Side-chain substitutions in a minibinder for a phosphopantetheine-binding protein

The starting design is a helical minibinder of 93 residues: SFFKYMNKDMFELLMLIALIIKKFPKIEGMPEKLRKKFEKLVKKLDSGEITEEIFKKGLMSEEDVKTFEKAMNFFDKNPKEFREYVKEVLKEQ

Its target is a phosphopantetheine-binding protein from Streptosporangiales, or possibly one domain of it: EALCGVFAQVLGLERVGVDDDFFALGGHSLLAIQLVNVIREVIGVEVRIADVFDTPTVAGLAHRIEQGRPSRPALRPMRRGQEDS

Folding the sequences together gives this model.
């Protein structure tokens, strides 16, 4: 969800779906640089420009971010518990 | 503008294009003049004449900056092919 908003902001669009391709919607190299910067500032994660080229959809980048969280804080003592929502 | 983005992310893009030029002796539709100018830029990157710090400080020559900009614009005109080139060079890095 937050990533859809970031794509929309950078592309100047009202809405971006999770499977919309950044480059098909009018993205290009300078906008991709801007995208990486806004993701860093708004979401607080590092994404490389190469990742945008490799997987240029909201769904793809979100998946990459979840799988490749290199800067995680130390793990807490075990927590089981599901959260809803 | 272009100078606003001379940061580490833009340098990574420069390095990606440099890798593409080094890996692919022919790139469909690329003007020979542009390729030759970019090959000179690649030599400066390989020799250490242009580093990330030099790039970020805006110390590349105007000619080299324009060459990078033209190459970026060329690849952006063919985004599917650009992505395929990037994927190929990332396999080896």
């Amino acid at each position: 969800e937050a990533l859809c908003g970031v794509f929309a902001q950078v592309l100047g669009l009202e809405r971006v779906g999770v499977d919309d391709d950044f480059f098909a919607l009018g993205g290009h190299s300078l906008l991709a640089i801007q995208l990486v910067n806004v993701i860093r500032e708004v979401i607080g994660v590092e994404v490389r420009i190469a990742d945008v080229f490799d997987t240029p959809t909201v769904a793809g980048l979100a998946h990459r971010i979840e799988q490749g969280r290199p800067s995680r804080p130390a793990l807490r003592p075990m927590r089981r518990g599901q959260e809803d929502s | 503008s272009f100078f606003k983005y001379m940061n580490k992310d833009m340098f990574e893009l420069l390095m990606l294009i440099a890798l593409i030029i080094k890996k692919f002796p022919k790139i469909e539709g690329m003007p020979e003049k542009l390729r030759k100018k970019f090959e000179k830029l690649v030599k400066k990157l390989d020799s250490g004449e242009i580093t990330e710090e030099i790039f970020k400080k805006g110390l590349m020559s105007e000619e080299d900056v324009k060459t990078f900009e033209k190459a970026m614009n060329f690849f952006d005109k063919n985004p599917k092919e650009f992505r395929e080139y990037v994927k190929e060079v990332l396999k080896e890095q």

All structures and effects on binding are computed predictions, not measurements.

The binder's first helix lies against target Leu30, Ile33, Ile49, Ala50 and Phe53, with salt bridges to target Arg40, Glu46 and Arg48. Helix 4 meets target His28, Ser29 and Leu30, while helix 5 covers target Phe53 and its surroundings.

1. The variant combining K8I, E12M, L13F and K87E is predicted to bind far worse than the starting design. It cannot be placed reliably on the target. Binder Lys8 and Glu12 give up the charges that pair with target Glu46 and Arg48, and a bulkier ring replaces binder Leu13 beside target Phe53. Any of these may contribute.

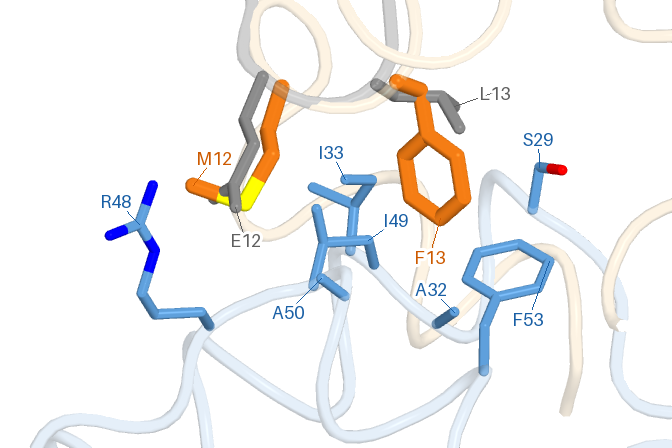
E12M and L13F overlaid on the earlier pose near target Arg48 and Phe53, with old side chains gray, new ones orange and target residues blue. Dashes in these pictures mark polar contacts in a single prediction; the text follows the consensus of the predictions, so the two can differ.

2. For E12D, L13K and L16M, the computed verdict is a large loss against the starting design. No dependable binding arrangement emerges. Lysine brings a charge to where binder Leu13 touches target Phe53, which is probably costly, and the shorter aspartate may struggle to reach target Arg48.

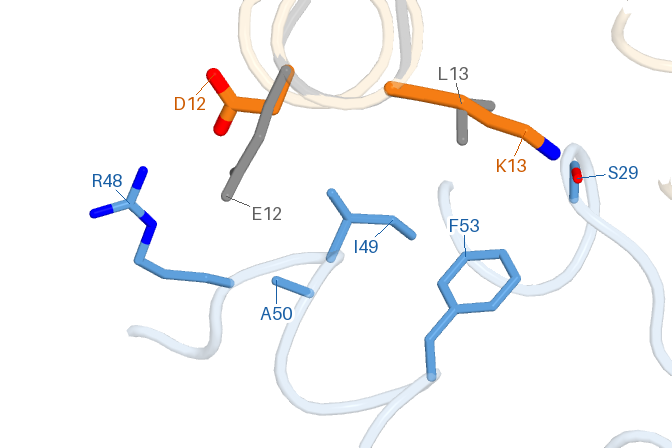
E12D and L13K overlaid on the earlier pose near target Arg48, Ile49 and Phe53.

3. Relative to the starting design, M10A, I54E and P79M are predicted to favor complex formation strongly. Binder Pro79 only grazes target Phe23, whereas methionine rests against both target Phe23 and Phe53. Binder Ala10 keeps target Ile33 but releases Leu30, and binder position 54 makes no lasting contact either way. The binder shifts: its Leu13 gains target Ile33 and Ile49, its Asp9 moves from target Ile33 to Val36, and its Tyr5 and Glu12 lose some packing. Plausibly, alanine lets helix 1 settle while methionine covers the aromatic patch, although neither is tested alone. All three substitutions are carried forward.

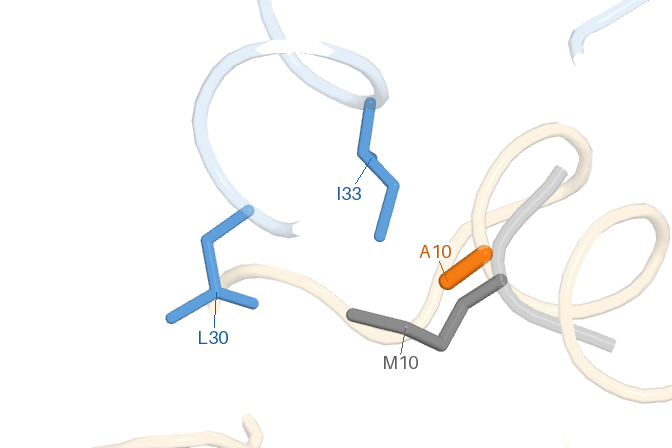
M10A with target Leu30 and Ile33.

4. The K8D, D9Y and L90W variant looks, in prediction, like a worse binder than the best design so far. Binder Asp8 pairs with target Arg40 but sits near the like-charged target Glu46. Binder Tyr9 trades a salt bridge with target Arg40 for hydrogen bonds and packing, binder Trp90 reaches target Asp51 and Arg76, and binder Glu12 gains a bridge to target Arg48. With so much gained, the contacts do not readily explain the loss.

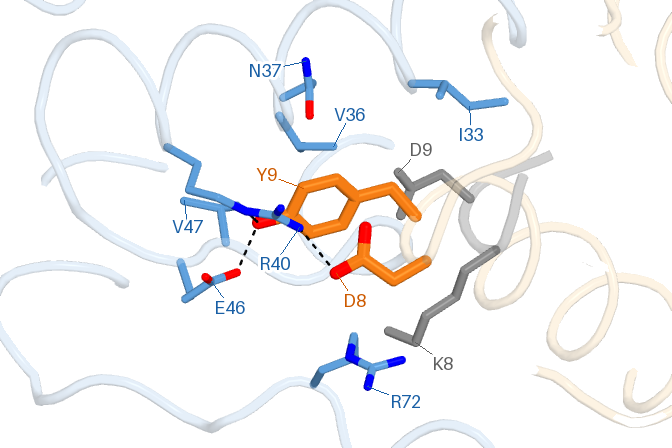
D9Y and K8D with target Val36, Asn37, Arg40 and Glu46.

5. The predicted verdict on E12Y, L13F, M79I and V86A is a large loss, and the binder's placement becomes uncertain. Binder Leu13, Met79 and Val86 all touch target Phe53 in the best design so far. Their replacements remain hydrophobic, suggesting that shape matters around this ring, though the new tyrosine may also contribute.

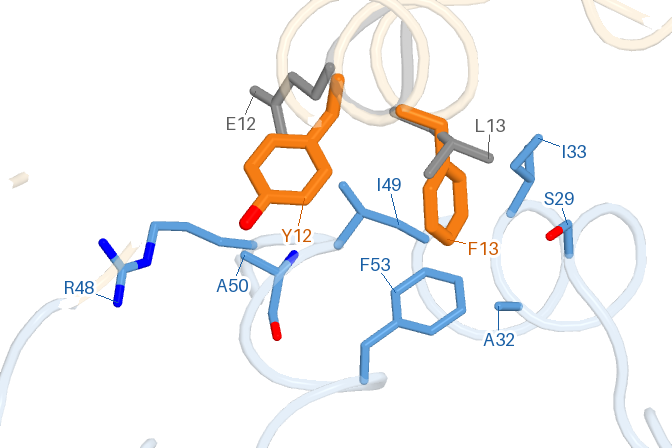
L13F and E12Y overlaid on the earlier pose near target Ile33, Ile49 and Phe53.

6. Relative to the best design so far, L13M, M72I, D76T and F82L are expected to disfavor complex formation strongly. No reliable pose results. Binder Asp76 hydrogen-bonds to both the backbone and the side chain of target Ser29, an arrangement that suits a carboxylate and that threonine probably cannot reproduce. The other substitutions alter side chains lying against target Leu30 and Phe53.

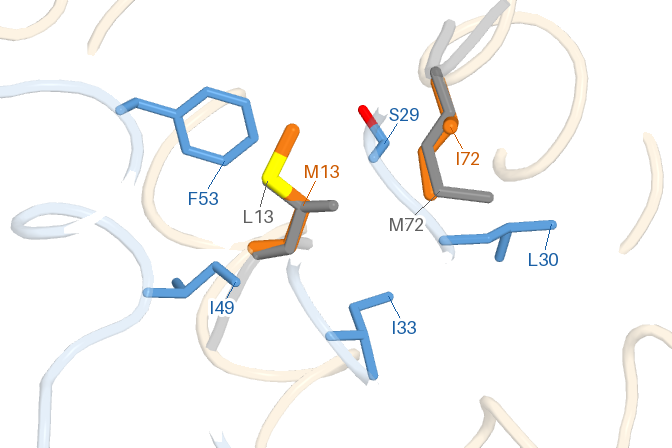
L13M and M72I overlaid on the earlier pose near target Ser29, Leu30 and Phe53.

7. The A10M, E12K, L13I and D76P variant is modelled as a far worse binder than the best design so far, with no settled position on the target. Proline removes the carboxylate that holds target Ser29 and may distort helix 4, while lysine brings positive charge near target Arg48. Binder Met10 is already present in the starting interface, so it seems unlikely to be the whole cause.

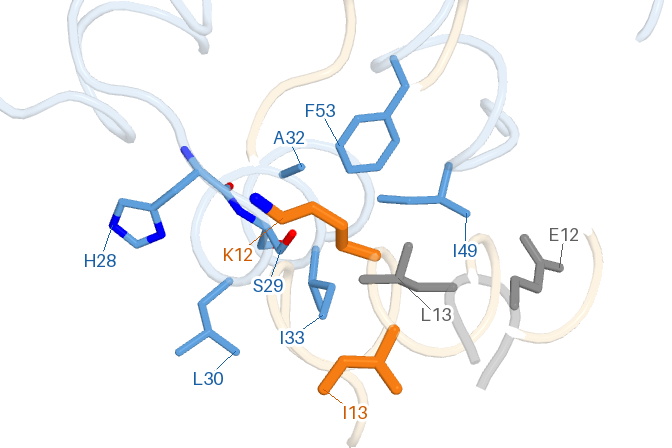
L13I and E12K overlaid on the earlier pose near target Ile33, Ile49 and Phe53.

8. For F2L, M15R, L59G and N73K, the computed verdict is a gain over the best design so far. Binder Phe2 lies against target Leu30, which the smaller leucine only brushes. The other three positions have no persistent target contact before or after, so the contacts leave the improvement unexplained. All four substitutions are carried forward.

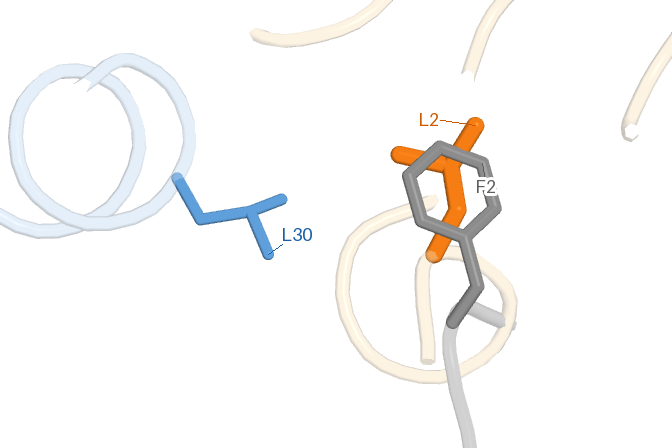
F2L with target Leu30.

9. Relative to the best design so far, L19A, K36R and E39K are predicted to leave complex formation about the same. None of these positions engages the target steadily in either form. A hydrogen bond from binder Tyr5 to target Gln34 disappears, which suggests that it contributes little. The substitutions are not kept.

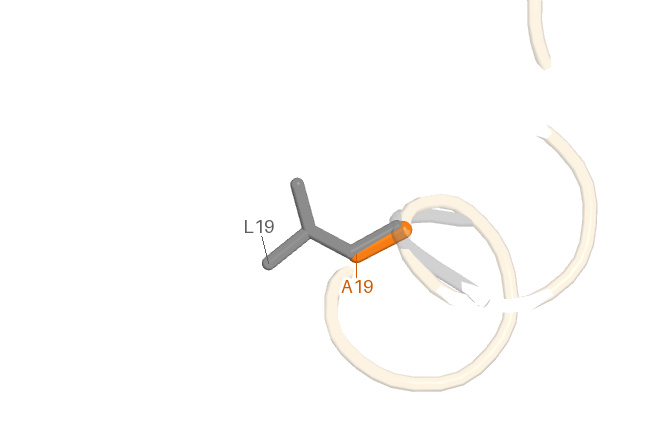
L19A, with no target residue near enough to be drawn.

10. The L16V, M72A, M79K and L90D variant is predicted to bind far worse than the best design so far, and its pose is unreliable. Charges replace binder Met79, beside target Phe23 and Phe53, and binder Leu90, beside target Ala50 and Asp54. Lost hydrophobic packing and repulsion from target Asp54 are plausible causes, as are the shorter side chains at binder positions 16 and 72.

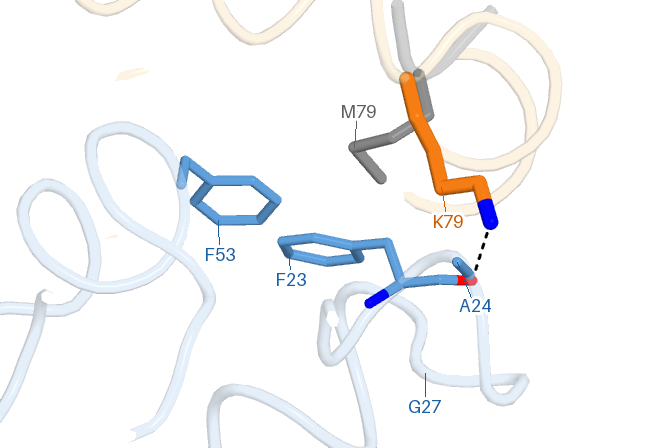
M79K with target Phe23 and Phe53.

11. The modelled verdict on E12I, D76S and M79V is a large loss, with no well-defined complex. Binder Glu12 only skims target Ile49, so the other two substitutions offer the readier explanation. Serine may be too short to keep the hydrogen bonds to target Ser29, and valine too short to span target Phe23 and Phe53.

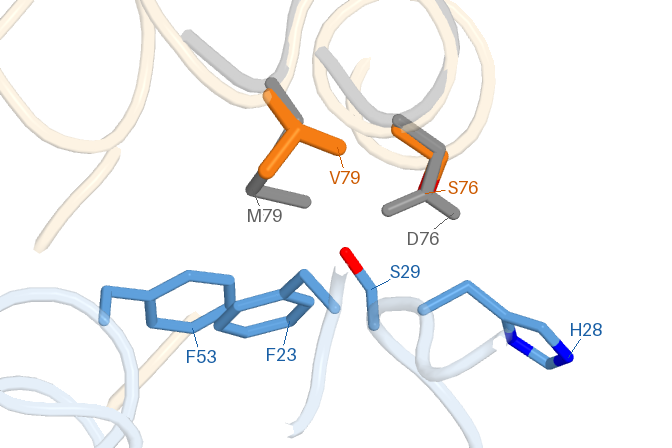
D76S and M79V overlaid on the earlier pose near target Phe23, His28, Ser29 and Phe53.

12. Relative to the best design so far, E12L, L13Q, F82L and L90M are computed to disfavor complex formation strongly. The binder cannot be positioned with confidence. Glutamine puts a polar amide where binder Leu13 sits among target Ile33, Ile49 and Phe53, and F82L removes an aromatic partner of that same phenylalanine. Both could weaken the hydrophobic center.

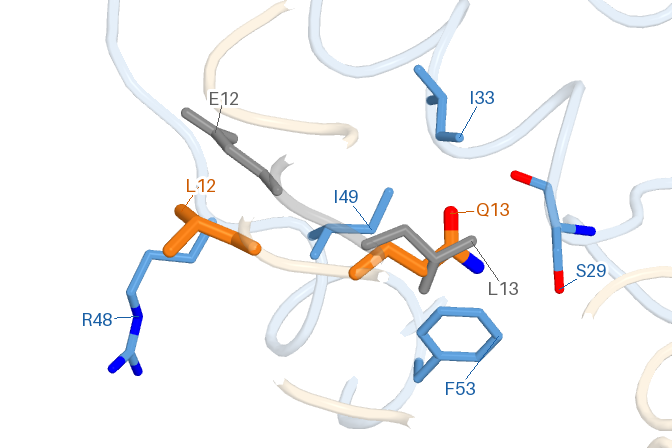
L13Q and E12L with target Ile33, Arg48, Ile49 and Phe53.

13. The D9S, F82Y and V86T variant looks, in prediction, like a far worse binder than the best design so far. Binder Ser9 touches target Ile33 and Val36 but lacks the aspartate's salt bridge to target Arg40. Binder Tyr82 and Thr86 still meet target Phe53, yet each brings a hydroxyl to a nonpolar patch. The lost bridge, the added polarity or both may be responsible.

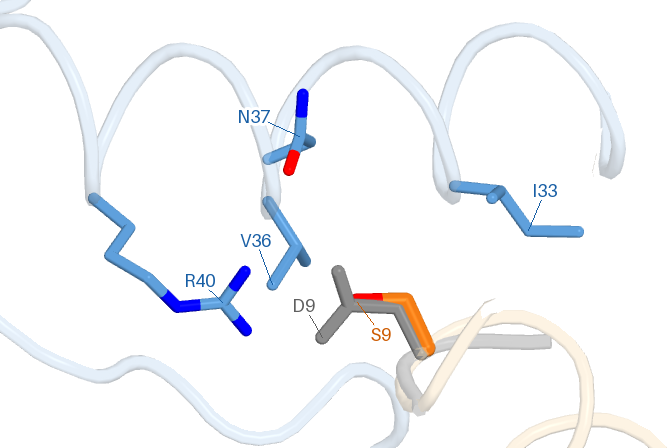
D9S with target Ile33, Val36 and Arg40.

14. For D76R, F82W, R83K and V86L, the predicted verdict is a large loss, with no trustworthy pose. Binder Arg83 links target Asp21 and the backbone of target Phe53, a double role that lysine is less equipped to fill. Arginine is also an unlikely stand-in for the carboxylate at target Ser29, and the two larger hydrophobic residues may crowd target Phe53.

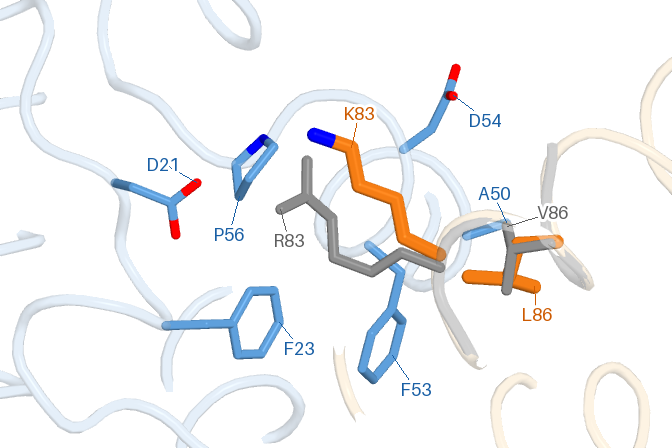
R83K and V86L overlaid on the earlier pose near target Asp21, Phe53 and Pro56.

15. Relative to the best design so far, Y5M, A10R, L16T and F82L are expected to disfavor complex formation strongly. The binding geometry is left unresolved. A long, charged arginine probably fits poorly where binder Ala10 meets target Ile33. The variant also loses the hydroxyl that bonds to target Gln34 and shrinks the side chains facing target Ala50 and Phe53.

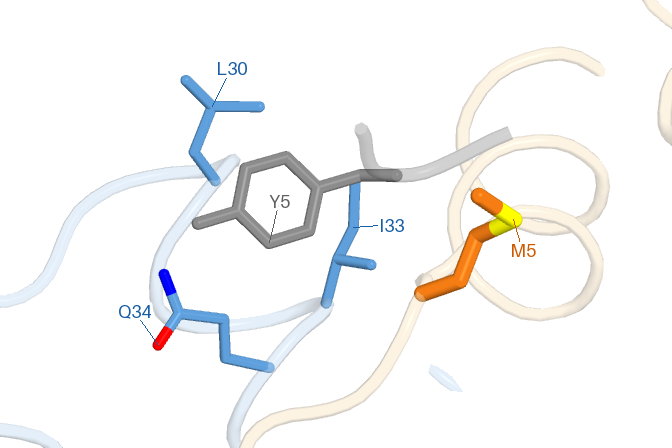
Y5M overlaid on the earlier pose near target Leu30, Ile33 and Gln34.

16. The A10G, M72D, V86I and L90I variant is modelled as a worse binder than the best design so far. Binder Gly10 scarcely reaches target Ile33, and binder Asp72 exchanges packing against target Ser29 and Leu30 for a hydrogen bond to that serine. Binder Ile86 keeps target Phe53, but binder Ile90 loses target Ala50. The pose shifts, drawing binder Leu13 off target Ile33 and Ile49, which may outweigh new contacts elsewhere.

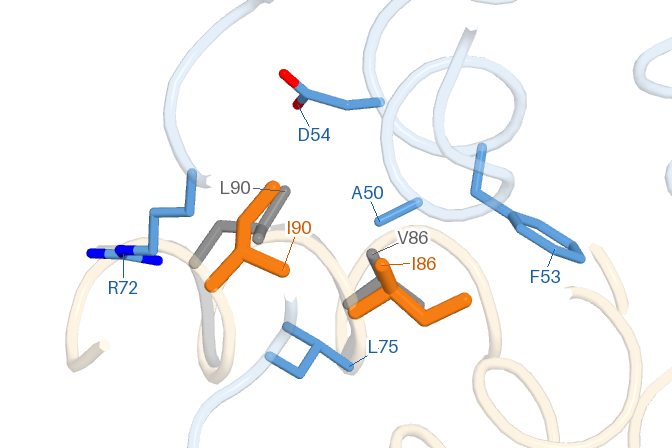
L90I and V86I near target Ala50, Phe53 and Asp54, with the old binder overlaid on the new pose.

The best design overall is variant 8, which carries F2L, M10A, M15R, I54E, L59G, N73K and P79M: SLFKYMNKDAFELLRLIALIIKKFPKIEGMPEKLRKKFEKLVKKLDSGEITEEEFKKGGMSEEDVKTFEKAMKFFDKNMKEFREYVKEVLKEQ

It is predicted to bind far better than the starting design, and its interface is modelled with confidence.

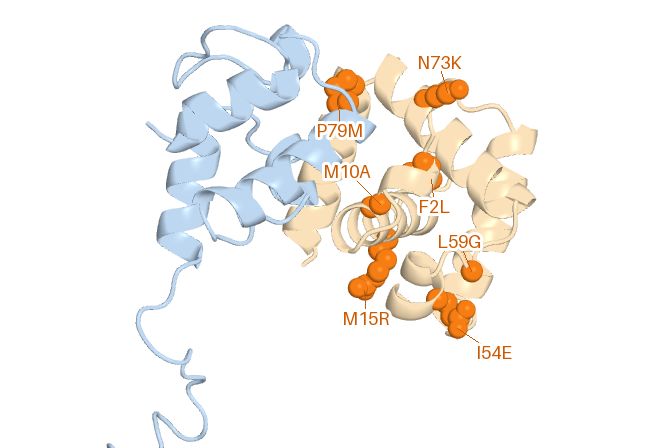
The whole final complex, with the target pale blue, the binder pale orange and side chains that differ from the start as orange spheres.

Because every variant changes several residues, the preferences at single positions are inferences. The predictions favor a closely fitted hydrophobic center over target Phe23, Ile33, Ile49 and Phe53. The binder supplies it through a small Ala10, an aliphatic Leu13, a long, flexible Met79, an aromatic Phe82 and a compact Val86. Binder Leu16 and Leu90 extend this surface to target Ala50, and binder Met72 extends it to target Leu30.

Around that center, the predictions favor matched polar groups: binder Asp76 at target Ser29, binder Asp9 at target Arg40, and binder Arg83 at target Asp21. They disfavor adding charges or hydroxyls to the hydrophobic center, or reshaping several of its side chains at once. Every variant that replaces binder Leu13, Asp76 or Phe82 is predicted to bind far worse, as is every one that replaces the more peripheral Glu12, so these residues are safest retained.